Q: Here is a nanobody with its target, an anti-sigma factor antagonist from Burkholderiales.

Target: MNIEVFHNDNFSKVVLNGRFDFTAHRAFKQAYETALTEGSTSQVKIDMSAVDYLDSSALGMLLILRDRAKETSKSVSLINCGGSVREVLRVANFDKLFTLE

Starting nanobody: QVQLVESGGGLAKPGGSLRLSCVATGTGGPIYRWGWYRQAPGKDRELVAEITRGGRTNYADSVKGRFTISRDDAKNAVYLQMSDLKSEDTAVYYCNIVLRLNIGENTVKYRYWGQGTRVTVSS

Predicted structure:
């Protein structure tokens, strides 16, 4: 998986491209820890538009991110979730845990 | 903390030249890619030129043959030599860098922007 991190005036963005499975856990953690330590933003947005596979390991990693964000007083939203990714998230009740856009 | 400082903007006449500079600090390692982008009033930001750590360059069609991007790793800097300037080159020019971290088969890229330097080309 390829991950890009950037920040603007309002939020930090983590763009995911490829397979979001257990093999990506170290890279995903490295990316979101950078976003969580950015002092100029209070929101983290996970862009899932280019995710072509998402499994239960990825769901677990998103929950860990949510808990970590609470520790740093930041909110997390999942954006551009479409097709099968959105259905996986909905079945797992992630719409109750995250803002989905 | 990563910081980018652009300089070298200003006023030029058509057919003139300017040299933009950008110095990066706080990167913690080698820069994977440098870029110059520009944004004219009322337009979207567009790529002007980029150079990779390996030296590969890419230019927008509108600037090919007139602009040259170069880098100096010892100074942690990138330059844009602008020649044969035209009024359509008037814009705010932004420095951009990408840092890359490889973790197994996965990559993480961190993108940073400078605050910009204004270039005005008028007769």

How does the nanobody sit?

A: Numbering each chain sequentially, its CDR3 residues Thr107, Lys109 and Arg111 pair backbone to backbone with the target's N-terminal stretch, Met1 to Val5. Nanobody Leu101 and Ile103 rest on a target helix, while Asn106, Val108 and Tyr110 bridge the two surfaces. All structures and outcomes here are computed, not measured in an assay.

Q: The first candidate changes CDR3 Asn106 to Phe and Thr107 to His. What happens?

A: It is strongly disfavored by the calculation. In the parent, the best design so far, Asn106 hydrogen-bonds to the backbone of target Met1 and Thr23, which a phenyl ring cannot do. The candidate has no reliable placement, so the cause is uncertain.

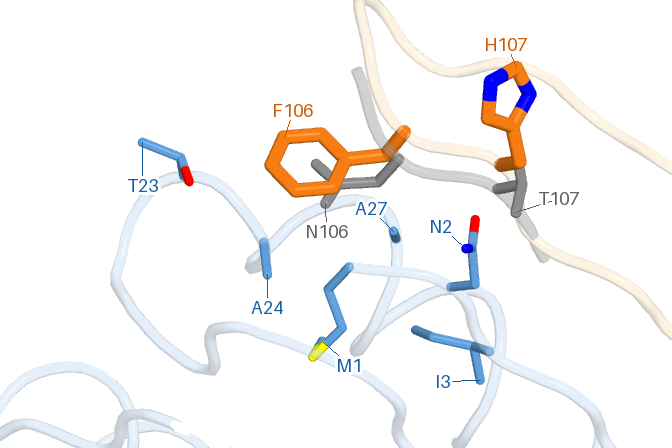
Asn106 to Phe and Thr107 to His near target Met1, Ile3 and Thr23, with old side chains gray, new ones orange and target residues blue. The close-ups each come from a single predicted structure, whose polar contacts are dashed; the text follows the consensus of the predictions, so the two can differ.

Q: What about Thr107 to Leu with Tyr110 to Thr?

A: Predicted affinity is lower. Leu107 keeps the backbone pairing and touches target Asn2. Thr110 still meets target Val5 but loses tyrosine's contact with target Thr34 and its hydrogen bond to the Gln30 backbone, so it may be too short.

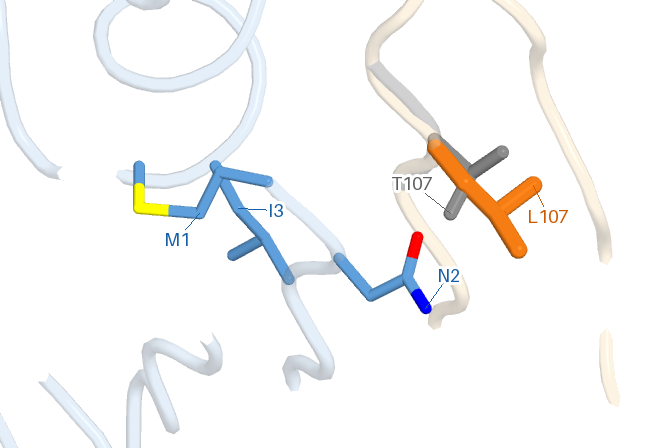
Thr107 to Leu beside target Met1, Asn2 and Ile3.

Q: And Ile103 to Ser with Lys109 to Thr?

A: This scores far below the parent, with no dependable binding geometry. Ile103 lies against target Arg26, Ala27 and Gln30, and Lys109 against target Glu4; smaller side chains plausibly give up that packing.

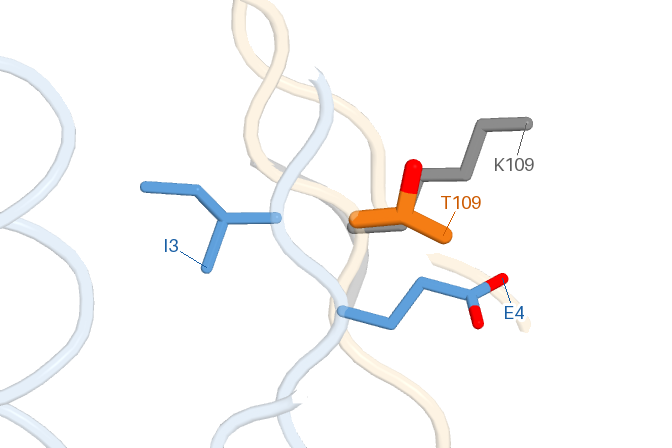
Lys109 to Thr beside target Ile3 and Glu4.

Q: How do Ile103 to Arg and Val108 to Trp fare?

A: They are predicted to destabilize the complex greatly. Val108 nestles among target Ile3, Ala27 and Ala31, where tryptophan may not fit, though the new contacts cannot be resolved.

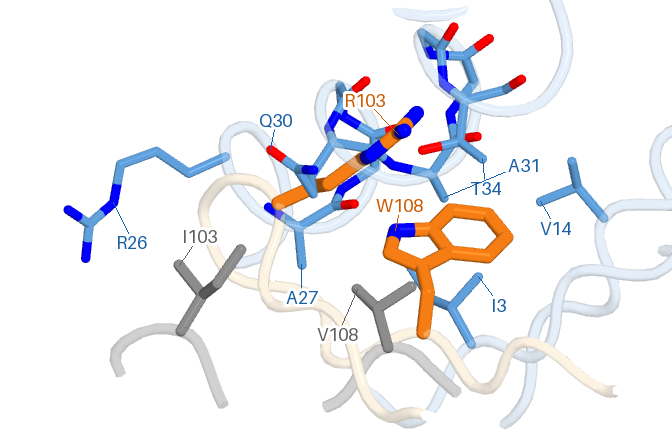
Val108 to Trp and Ile103 to Arg, overlaid on the parent's pose near target Ile3, Arg26, Ala27 and Ala31.

Q: Next, Ile103 to Trp with Tyr110 to Gln?

A: Predicted affinity is much lower. Trp103 touches the same helix residues as isoleucine, and Gln110 hydrogen-bonds to target Thr34 instead of Gln30. Nanobody Asn106 loses its packing against target Met1 and Ala27, suggesting that the loop sits less snugly.

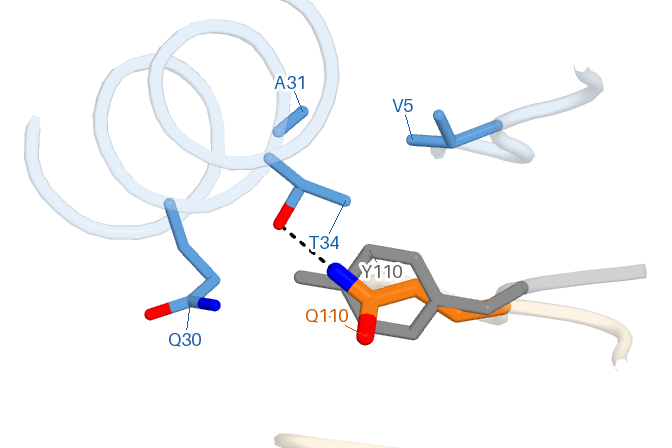
Tyr110 to Gln among target Val5, Gln30 and Thr34.

Q: What of Asn106 to Tyr and Tyr110 to Val?

A: The pair underperforms badly in silico and cannot be placed reliably. A bulky ring may crowd asparagine's site by target Met1 and Thr23, while valine may fall short of the helix.

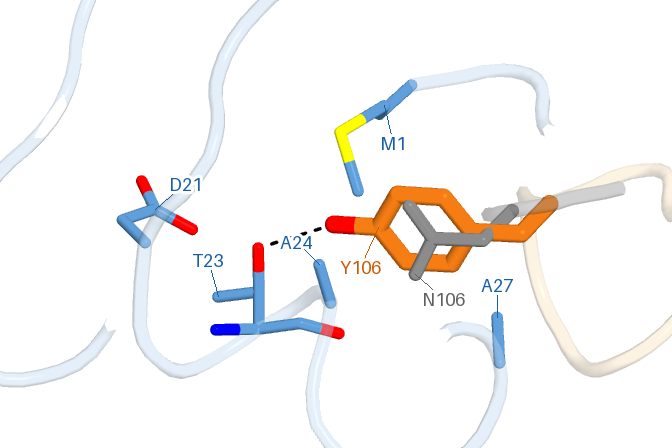
Asn106 to Tyr near target Met1, Thr23 and Ala24.

Q: And Ile103 to Leu with Tyr112 to Phe, also in CDR3?

A: The calculation strongly disfavors them, yielding no trustworthy arrangement. Both are conservative, and Tyr112 only grazes target His7. Isoleucine's branching may matter against the helix, but the contacts do not explain so large a loss.

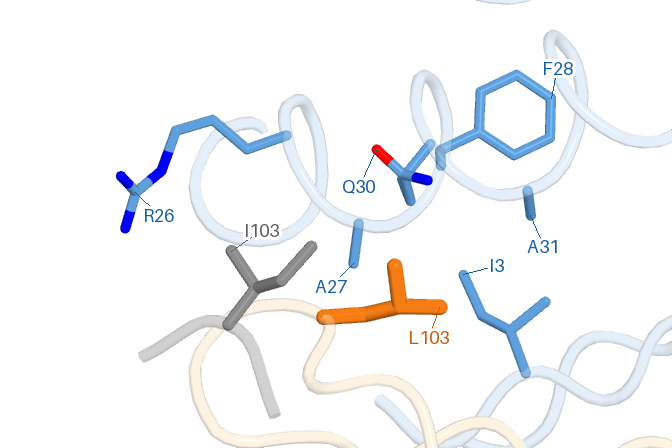
Ile103 to Leu, overlaid on the parent's pose near target Arg26, Ala27 and Gln30.

Q: What follows from Gly29 to Phe in CDR1 and Arg111 to His in CDR3?

A: Predicted affinity is much higher, and this candidate becomes the parent. His111 trades arginine's salt bridge with target Glu4 for a hydrogen bond, keeps the backbone pairing, and lies against target Glu4 and Phe6. Nanobody Tyr112 also settles onto target His7, while Phe29 makes no steady contact. Closer packing along the strand is a plausible reason, but neither replacement is tested alone.

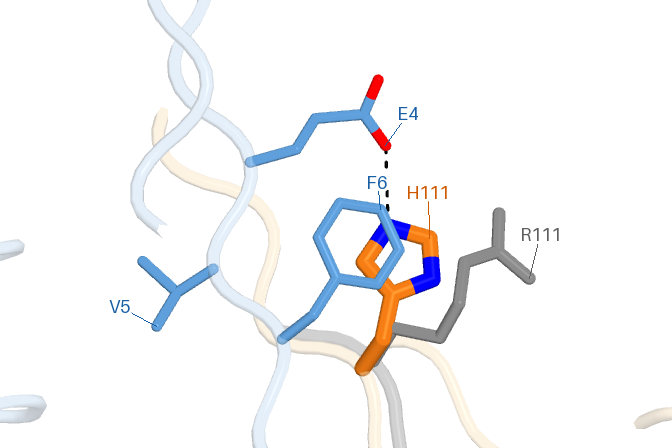
Arg111 to His beside target Glu4, Val5 and Phe6.

Q: From that parent, Val98 to Ile and Asn106 to Asp, both in CDR3?

A: They score about level with it, so the parent stays. Neither side chain at 98 steadily touches the target. Asp106, shaped like asparagine, keeps the packing and the hydrogen bond to target Met1, losing the bond to Thr23.

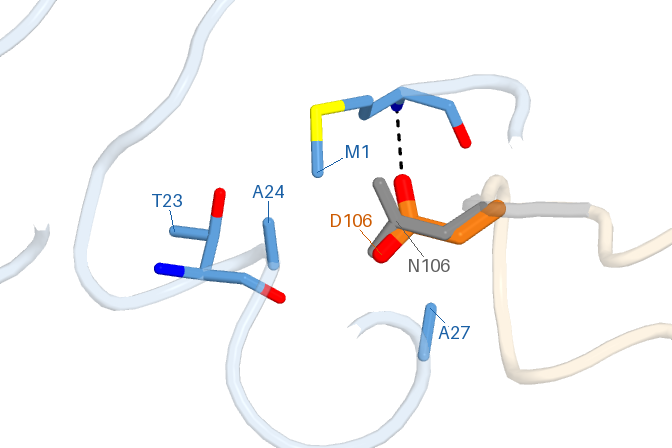
Asn106 to Asp near target Met1, Thr23 and Ala27.

Q: How about Asn106 to Leu with Thr107 to Val?

A: That is predicted to destabilize the complex sharply. Leu106 still touches target Met1 and Ala27 but lacks asparagine's hydrogen bonds, and Val107 loses the backbone pairing with Met1. Sizes change little, so polarity probably matters here.

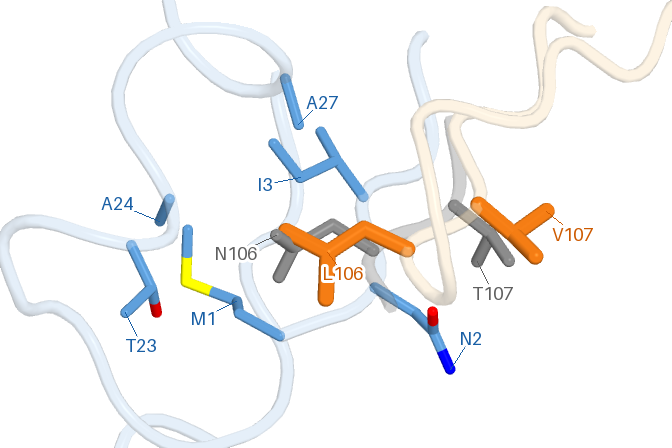
Asn106 to Leu and Thr107 to Val near target Met1, Asn2, Ile3 and Thr23.

Q: And Lys109 to Glu with Tyr110 to Gly?

A: The candidate scores far below the parent and finds no convincing position. Glutamate would put a negative charge beside target Glu4, and glycine removes the ring spanning target Val5 and Thr34. Either could be responsible.

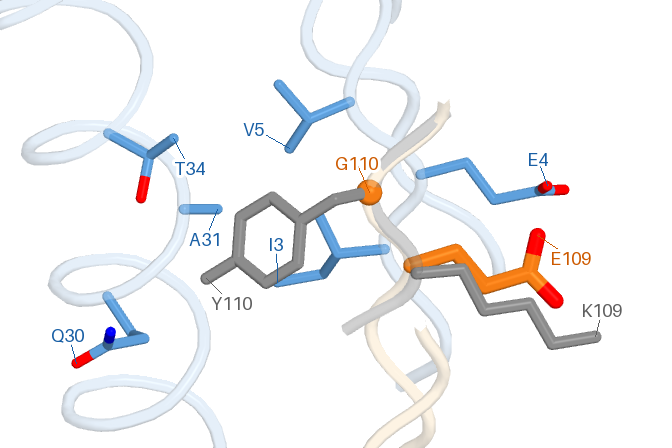
Lys109 to Glu and Tyr110 to Gly, overlaid on the parent's pose near target Glu4, Val5 and Thr34.

Q: What do Val108 to Ile and Tyr110 to Phe do?

A: Predicted affinity is essentially unchanged, and neither is kept. Ile108 touches target Gln30 in place of Ala31, and nanobody Thr107 loses a hydrogen bond to target Asn2. Phe110 retains the ring's packing without the bond to Gln30, suggesting that tyrosine's hydroxyl is dispensable.

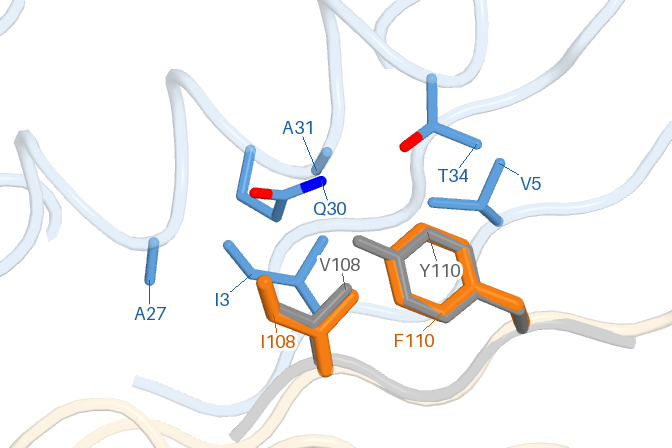
Val108 to Ile and Tyr110 to Phe among target Ile3, Val5, Gln30 and Thr34.

Q: And Gly28 to Arg in CDR1, together with Tyr110 to Phe?

A: This outperforms the parent in silico, and both replacements carry forward. Phe110 again rests on target Val5 and Thr34, Arg28 has no steady target contact, and nanobody Ile103 loses touch with target Gln30. These contacts do not explain the gain.

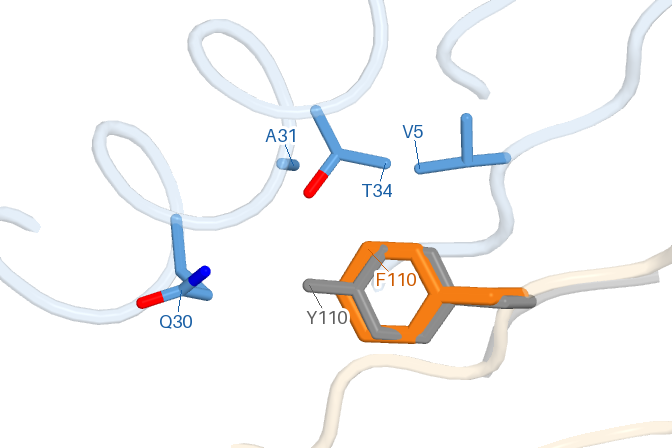
Tyr110 to Phe among target Val5, Gln30 and Thr34.

Q: What about Phe29 to Tyr with Phe110 to His?

A: The calculation has no clear preference, so the parent stands. In it, nanobody Phe29 now leans on target Gln30, which Tyr29 only brushes. His110 keeps the ring's packing and adds hydrogen bonds to target His7 and Gln30, while nanobody His111 and Tyr112 also bond to His7. The cost of taking polar groups out of water may offset those bonds.

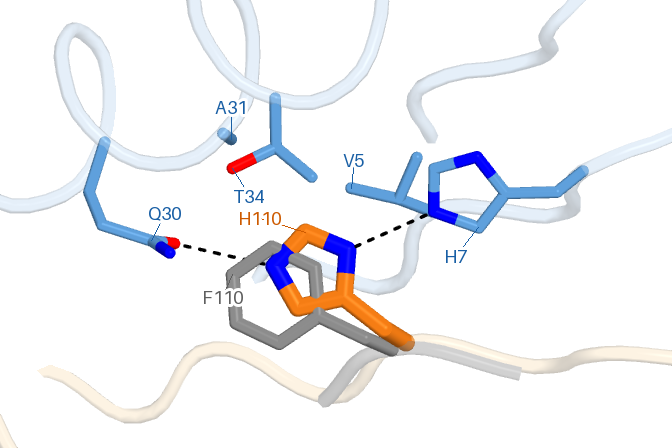
Phe110 to His among target Val5, His7, Gln30 and Thr34.

Q: How do Ile103 to Gln and His111 to Ile compare?

A: They underperform in silico. Gln103 keeps contact with target Ala27 but loses Arg26. Ile111 preserves packing and backbone pairing but cannot hydrogen-bond to target Glu4. Nanobody Lys109 and Tyr112 also lose their packing on the strand, so the cost may be spread over both surfaces.

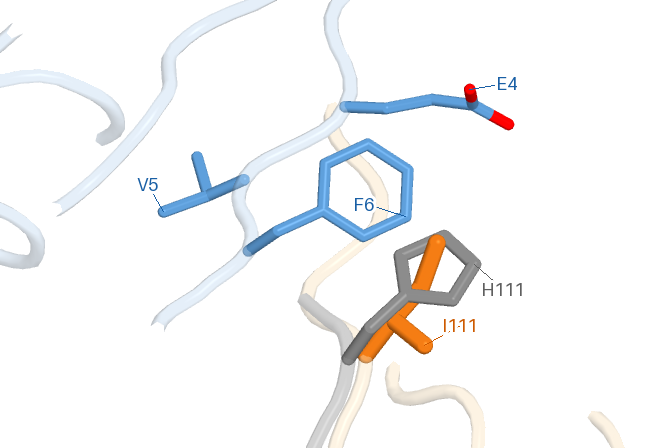
His111 to Ile beside target Glu4, Val5 and Phe6.

Q: And Phe29 to Tyr with Val108 to Ile?

A: Predicted affinity is about the same, and the parent remains. Tyr29 hydrogen-bonds to target Gln30 where phenylalanine packed, and Ile108 also reaches Gln30, but nanobody Leu101 loses its contact there. The changes may cancel.

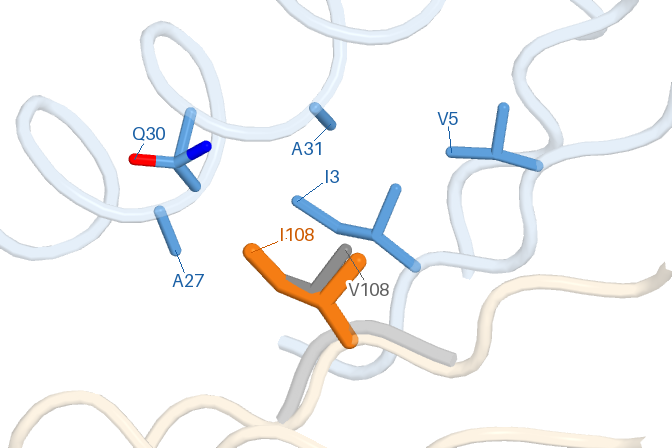
Val108 to Ile among target Ile3, Ala27, Gln30 and Ala31.

Q: Which design comes out best overall?

A: The one carrying Gly28 to Arg, Gly29 to Phe, Tyr110 to Phe and Arg111 to His. It scores far above the start, and its interface is confidently predicted.

Final nanobody: QVQLVESGGGLAKPGGSLRLSCVATGTRFPIYRWGWYRQAPGKDRELVAEITRGGRTNYADSVKGRFTISRDDAKNAVYLQMSDLKSEDTAVYYCNIVLRLNIGENTVKFHYWGQGTRVTVSS

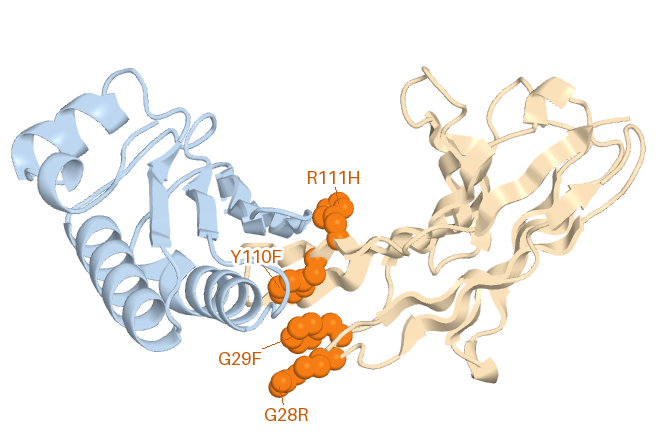
The final complex, with the target pale blue, the nanobody pale orange and side chains that differ from the start as orange spheres.

Q: What does this target want from a binder?

A: The predictions favor a CDR3 that pairs with the target's first strand through the backbone of binder positions 107, 109 and 111 while covering the neighboring helix. On the binder, they favor isoleucine at 103, a small polar asparagine or aspartate at 106, valine or isoleucine at 108, and an aromatic ring at 110. The best design also has histidine at 111, against target Glu4 and Phe6, and arginine and phenylalanine at CDR1 positions 28 and 29.

Disfavored candidates replace Ile103 or Lys109, put bulky or hydrophobic groups at 106, put tryptophan at 108, or remove the ring at 110. Because replacements come in pairs, each single-position preference is an inference. Extra hydrogen bonds do not necessarily raise predicted affinity.